Designing a minibinder for a Knr4/Smi1-like domain-containing protein

The target, from a Knr4/Smi1-like domain-containing protein, has this sequence: MKKILKKISETAIKQGEFSFTPEQSEAKWLGNQPATLAEIEEAEARLGLTLPDDYKDFLLITNGFTTPNEHVDPSFSRINDVAFLKDVDPQLIEIWTENIELLDVAVKLARSIIVGGRDEEQYFLLIPPVIENADWEYWKFASWIPGEDPYEGLENYFINVLDFLKSA

The starting binder has 76 residues: SMEALFPIIYIIYRKYGREEVKKMTEEELKEVVRETLEKQKERGVPEYLNSTDEDVERVAKYMIEREKKEEERRRR

Predicted complex (target, then binder):
């Protein structure tokens, strides 16, 4: 995980196609300070759920991350800003719920937490399982361009971000 | 409003995939939009019961313009 995030950061800053803060450019790092265990536990208590291990591992590396092309690849929020999608964008869920063909998506949106893209064009969502011990779903999601993009986990997502940078 | 029509766009992309949608001509896309709206009307979705050919054109035009804008953004 950490190696991939460093590679994304270094590649994007070297290319110079996107704007970053002076601090990011000087440090060649698009992440932040790690989250503390206390911050993660506070968020789990606030949300009333146990976060998936790979997301917690990510937070222990960096409390949020700026992705290079935020129009396509949502940036990740600090853990204190993570919330249920239903509390951030209830209208999206209402609109999807009214379309029977989209009910399978709507119920997932209603359970999801938003971990990135809150002020961007695409959200990054973590969707808790309904069935105990089933896997969490990891979605890049947009309501008005090509739908959901599922990922097996955060490492898979960030590999995809890096591959896009290398092929651009 | 276009927000009320976003589910139609989402359904189309989900059914065909983005690459197939991008290959469609404007007339092909209008036909797909029309079929999708009619299907929602048959299912009784309230927002689409009074949809018109103007809505079909608005959705198709929006999808084409949005894809062009997204392509320009990816090049930046």
């Amino acid at each position: 995980m950490k190696k991939i995030l460093k590679k994304i950061s270094e590649t994007a800053i070297k290319q110079g196609e996107f704007s970053f803060t002076p601090e990011q450019s000087e440090a060649k790092w698009l992440g932040n300070q790690p989250a503390t265990l206390a911050e993660i536990e506070e968020a789990e208590a606030r949300l009333g759920l146990t976060l998936p291990d790979d997301y917690k591992d990510f937070l222990l590396i960096t409390n949020g991350f700026t992705t290079p092309n935020e129009h396509v690849d949502p940036s990740f929020s600090r853990i204190n800003d993570v919330a249920f999608l239903k509390d951030v964008d209830p209208q999206l869920i209402e609109i999807w719920t009214e379309n029977i063909e989209l009910l399978d998506v709507a119920v997932k949106l209603a359970r999801s937490i938003i971990v990135g893209g809150r002020d961007e064009e695409q959200y990054f969502l973590l969707i808790p399982p309904v069935i105990e011990n089933a896997d969490w779903e990891y979605w890049k999601f947009a309501s008005w361009i090509p739908g959901e993009d599922p990922y097996e986990g955060l490492e898979n997502y960030f590999i995809n971000v890096l591959d896009f940078l290398k092929s651009a | 409003s276009m927000e009320a029509l976003f589910p139609i766009i989402y359904i189309i992309y989900r059914k065909y995939g983005r690459e197939e949608v991008k290959k469609m001509t404007e007339e092909e896309l209008k036909e797909v939009v029309r079929e999708t709206l009619e299907k929602q009307k048959e299912r009784g979705v309230p927002e689409y019961l009074n949809s018109t050919d103007e809505d079909v054109e608005r959705v198709a035009k929006y999808m084409i313009e949005r894809e062009k804008k997204e392509e320009e953004r990816r090049r930046r």

The site combines a hydrophobic patch, including target Ile95, Trp96, Leu102 and Phe141, with a loop bearing Trp144, Ile145 and Pro146, and several acidic residues. The binder's helix 1 lies against patch and loop, helix 3 meets target Glu101, and helix 4 meets target Glu121 and Trp144.

All structures and changes in binding here are predicted, not measured. Each variant makes substitutions in the best binder so far, the incumbent, and is compared with it.

Which way does binding move with p.Glu3Asp/p.Glu47Asp/p.Tyr62Arg? Neither way appreciably, by prediction, so the starting design stays. Binder position 3 loses its faint contact with target Gln91 and Ile95, loop residue Asp47 still holds a negative charge near target Glu98, and Arg62 only grazes target Trp144. New packing by binder Met2 may offset the losses.

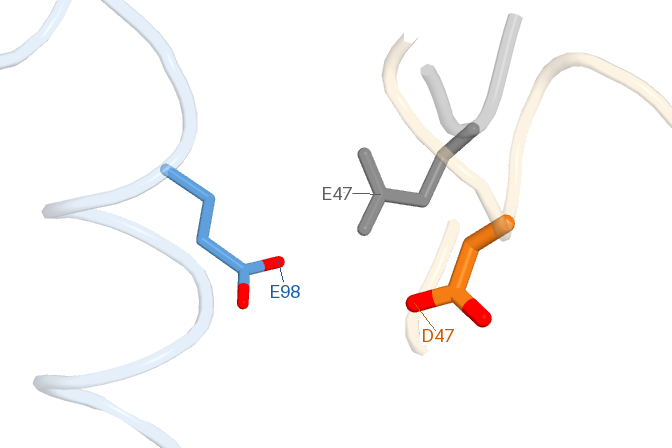
The p.Glu47Asp substitution is shown with the old side chain gray, the new one orange and target Glu98 blue. Here and below, any dashes link polar atoms that lie close in one sampled model; the text goes by what most predictions agree on, which may be fewer bonds.

Is p.Tyr62Lys beneficial, detrimental or neutral? It is predicted to be neutral and is not kept. The helix 4 tyrosine rests against target Trp144, whereas lysine finds no lasting partner, so this aromatic contact seems dispensable.

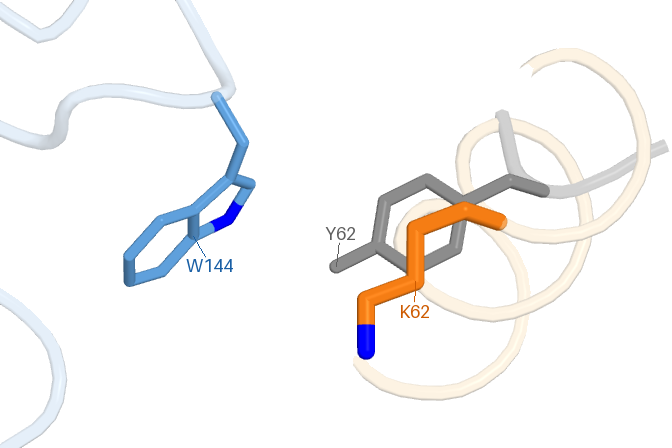
The p.Tyr62Lys substitution appears beside target Trp144.

Should p.Gln40Lys be avoided? No, it boosts predicted binding and becomes the incumbent. On helix 3, glutamine's hydrogen bond to target Glu101 gives way to a salt bridge, plus a hydrogen bond to target Asn99. Lysine's long, positively charged side chain probably suits this acidic loop.

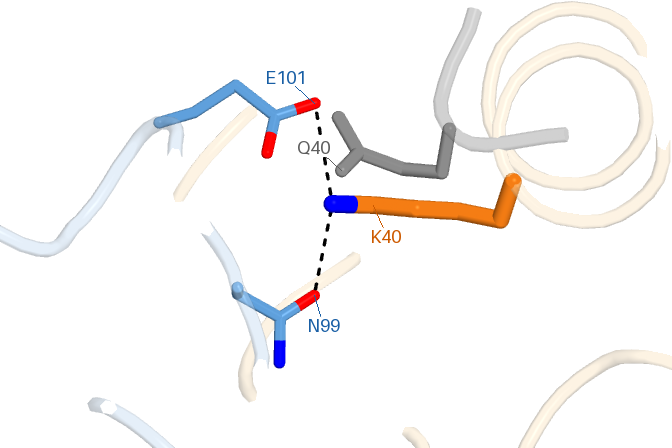
The p.Gln40Lys substitution is drawn with target Asn99 and Glu101.

Would you keep p.Glu3Arg/p.Tyr10Phe/p.Lys69Ile or drop it? Keep it; modelled binding improves, and all three substitutions carry forward. On helix 1, Arg3 replaces glancing contacts with a salt bridge to target Asp89 and a hydrogen bond to target Gln91. Binder Phe10 stays in the hydrophobic patch but gives up tyrosine's hydrogen bonds to target Glu148. Position 69, on helix 4, has no stable contact before or after. This variant cannot tell us which substitution helps.

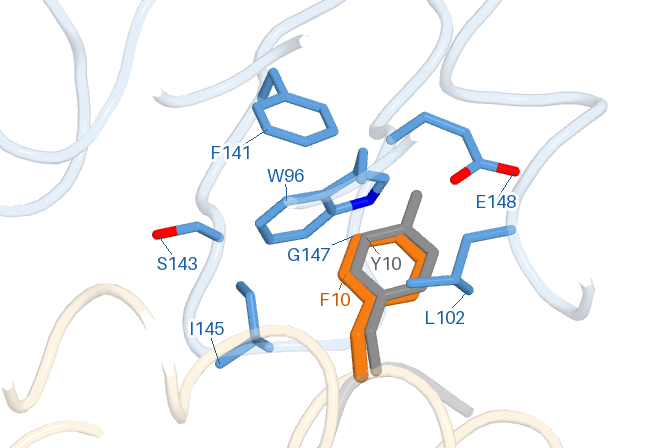
The p.Tyr10Phe substitution sits among target residues including Trp96, Leu102, Phe141 and Glu148.

Does p.Glu72Leu make the binder less sticky toward the target? Yes, far less in the prediction, and it is discarded. Binder Glu72, on helix 4, has no regular partner on the target, yet the leucine variant cannot be placed reliably. The contacts do not explain this.

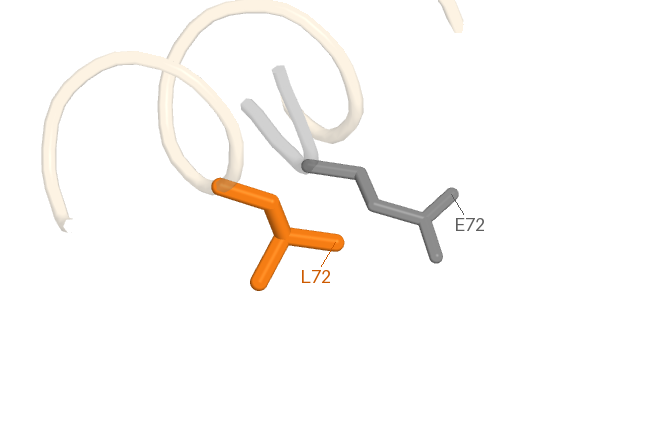
The p.Glu72Leu substitution is shown with no target residue near enough to draw.

Is the binder worse than the incumbent after p.Arg3Gln/p.Arg14Gln/p.Glu70His? Yes, it is expected to bind far worse, so the incumbent stays. Binder Gln3 leans on target Ile95 instead of pairing with Asp89. Further along helix 1, Gln14 loses arginine's salt bridge to target Asp104 and hydrogen bond to the target Glu101 backbone. On helix 4, His70 leaves target Trp144 and merely brushes Ile145. The lost salt bridges are a plausible cause, though no substitution is isolated.

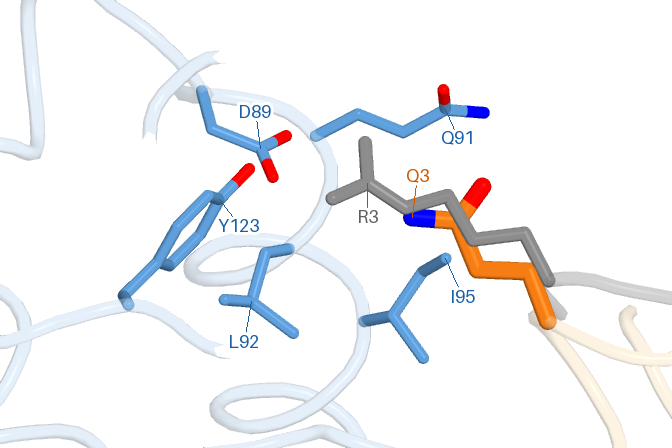
The p.Arg3Gln substitution appears with target residues including Asp89, Gln91 and Ile95.

In which direction does p.Phe6Leu/p.Lys40Arg/p.Arg66Lys move binding? Steeply downward, by prediction, and it is set aside. In the incumbent, Phe6 on helix 1 nestles against target Trp96, Ser143 and Trp144, Lys40 engages target Asn99 and Glu101, and Arg66 on helix 4 lies against target Trp144. Each substitution looks conservative, but together they leave no dependable bound structure, so the cause is unclear.

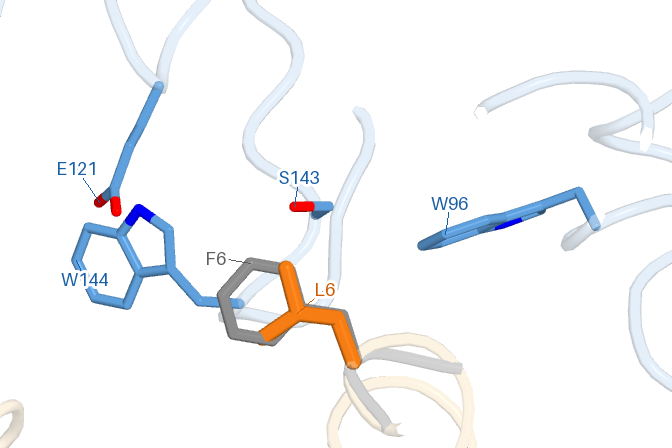
The p.Phe6Leu substitution is overlaid on the earlier design's pose, with target Trp96, Glu121, Ser143 and Trp144.

Which label fits p.Arg3Met: beneficial, detrimental or neutral? Strongly detrimental to computed binding, so Arg3 stays. The variant has no convincing placement on the target. Methionine is long but uncharged, which suggests that arginine's polar links to target Asp89 and Gln91 matter in this design, although earlier designs dock without them.

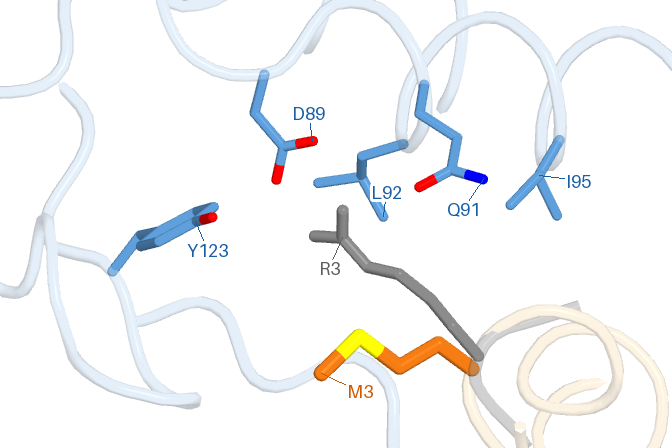
The p.Arg3Met substitution is overlaid on the earlier design's pose, near target Asp89, Gln91 and Ile95.

Is p.Lys40Asn one to avoid? Yes, predicted binding drops, and Lys40 is retained. Asparagine hardly reaches target Asn99 and Glu101, and binder Phe6 and Glu70 lose their packing against target Trp144, though other contacts appear. Like the original glutamine, asparagine probably lacks the reach and charge that serve lysine here.

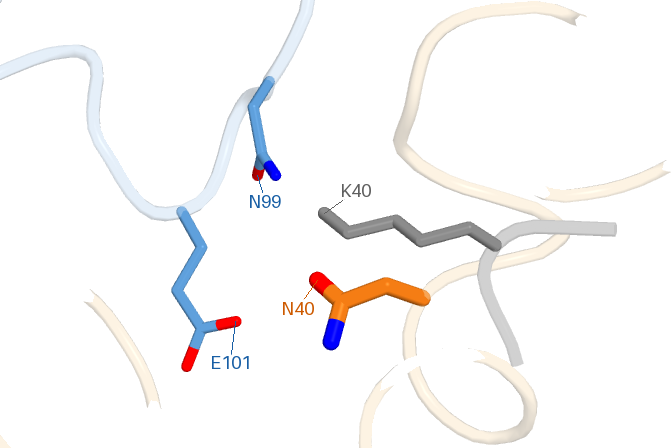
The p.Lys40Asn substitution is drawn with target Asn99 and Glu101.

Would you keep or drop p.Glu47Ser? Keep it; predicted binding improves, making this the incumbent. The loop glutamate only skims target Glu98, whereas serine hydrogen-bonds to it, and binder Arg18 gains contact with target Ile145. A small, neutral hydrogen-bond donor likely suits this acidic neighbour better than either glutamate or the aspartate tried earlier.

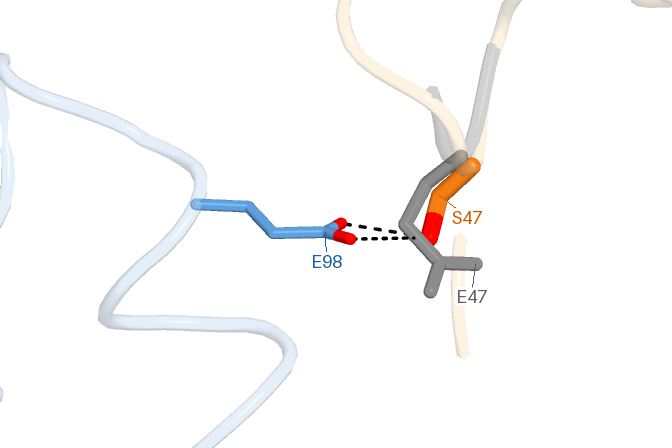
The p.Glu47Ser substitution appears beside target Glu98.

Does the binder become less sticky with p.Arg66Lys? No, it is modelled as about equally sticky, and the incumbent stands. Both side chains form a salt bridge with target Glu121 and lie against target Trp144. This points to p.Phe6Leu, p.Lys40Arg or a combined effect as the source of the earlier triple variant's decline.

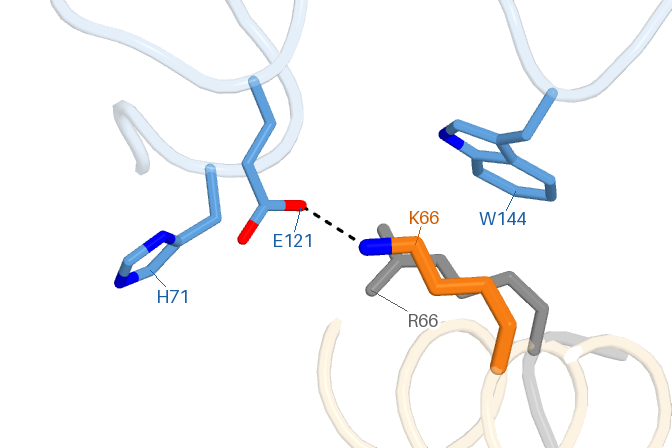
The p.Arg66Lys substitution is shown with target His71, Glu121 and Trp144.

Is p.Tyr13Val a worse binder than the incumbent? No, it is expected to bind about the same, and is not adopted. This helix 1 tyrosine covers target Ile145 and Pro146, while valine reaches only Pro146. The smaller hydrophobic contact appears sufficient, perhaps helped by binder Arg3 settling against target Ile95.

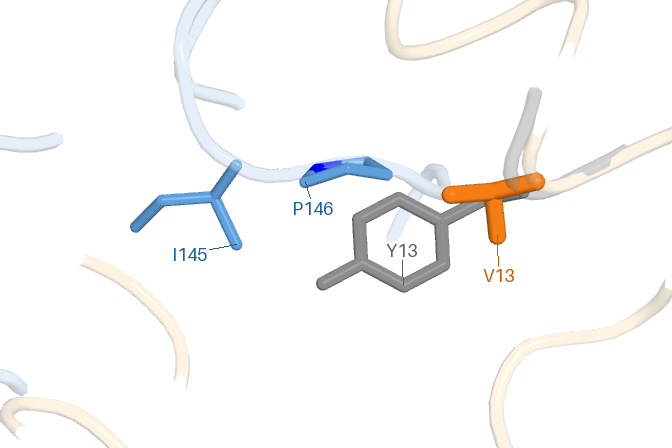
The p.Tyr13Val substitution appears with target Ile145 and Pro146.

Which way does p.Phe10Tyr shift binding? There is no clear predicted shift, so Phe10 remains. Either ring fits against target Trp96, Leu102 and Phe141, and tyrosine's restored hydrogen bond to target Glu148 brings no evident advantage. The earlier gain with p.Tyr10Phe therefore probably owes more to its companion substitutions.

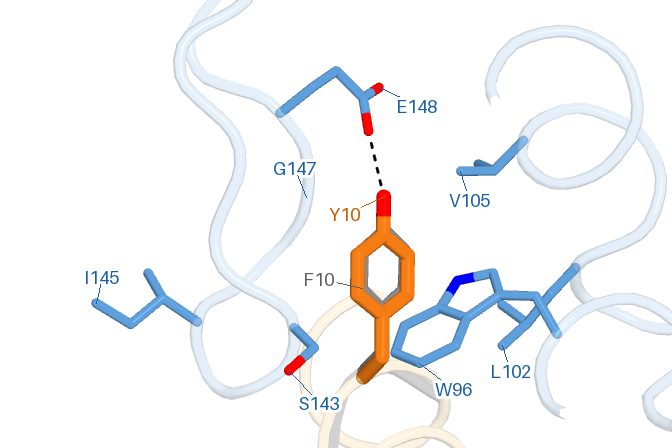
The p.Phe10Tyr substitution sits among target residues including Trp96, Leu102, Val105 and Glu148.

Would you call p.Ala4His beneficial, detrimental or neutral? Neutral, as computed, and the incumbent is unchanged. Both residues make only slight contact with target Ile95, suggesting that this helix 1 position lies at the interface's edge.

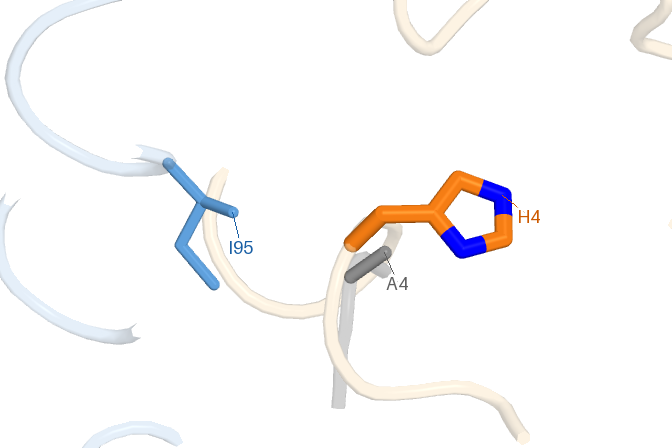
The p.Ala4His substitution is drawn beside target Ile95.

Should you steer clear of p.Arg14Ile? Yes, predicted binding falls sharply, and Arg14 stays. Arginine lies against target Leu102, hydrogen-bonds to the target Glu101 backbone and pairs with target Asp104; with isoleucine, no trustworthy complex emerges. Losing the long, charged side chain is the likely cause, consistent with the earlier variant containing Gln14.

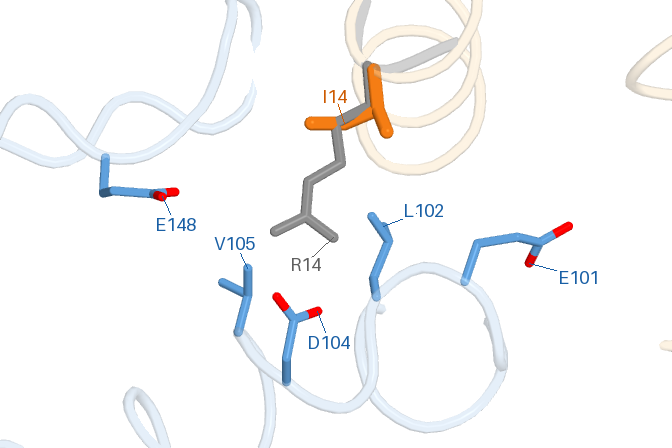
The p.Arg14Ile substitution is overlaid on the earlier design's pose, near target Glu101, Leu102 and Asp104.

The best design overall carries p.Glu3Arg/p.Tyr10Phe/p.Gln40Lys/p.Glu47Ser/p.Lys69Ile. Its interface is confidently modelled, and it is predicted to bind far better than the start.

Its sequence is: SMRALFPIIFIIYRKYGREEVKKMTEEELKEVVRETLEKKKERGVPSYLNSTDEDVERVAKYMIEREKIEEERRRR

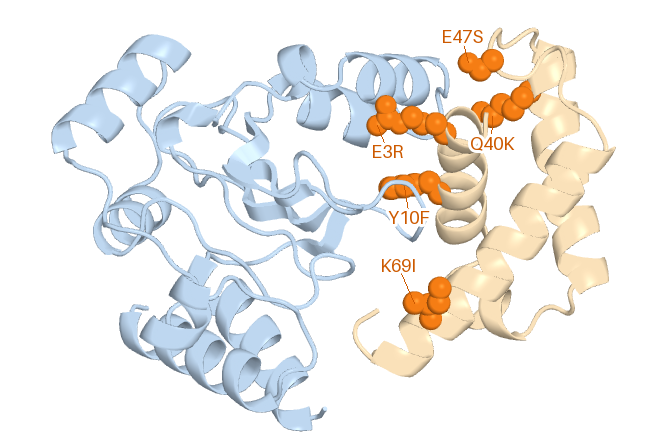
The whole final complex shows the target in pale blue and the binder in pale orange, with side chains that differ from the start as orange spheres.

For this target, the predictions favor a hydrophobic helix face flanked by positive charges. Binder Phe6, Pro7, Phe10 and Ile11 cover the patch around target Trp96 and Leu102, with either phenylalanine or tyrosine serving at position 10. Around that core, they favor Arg3 for target Asp89, Arg14 for target Asp104 and Lys40 for target Glu101, together with a neutral hydrogen-bond donor, Ser47, in place of an acid beside target Glu98. Binder position 66 accepts arginine or lysine, and positions 4, 13 and 62 tolerate the substitutions tried.

The predictions argue against removing the positive charge at binder positions 3, 14 or 40. They also counsel caution with p.Phe6Leu and p.Lys40Arg, neither tested alone, and disfavor leucine at position 72, even though the glutamate there has no lasting contact with the target.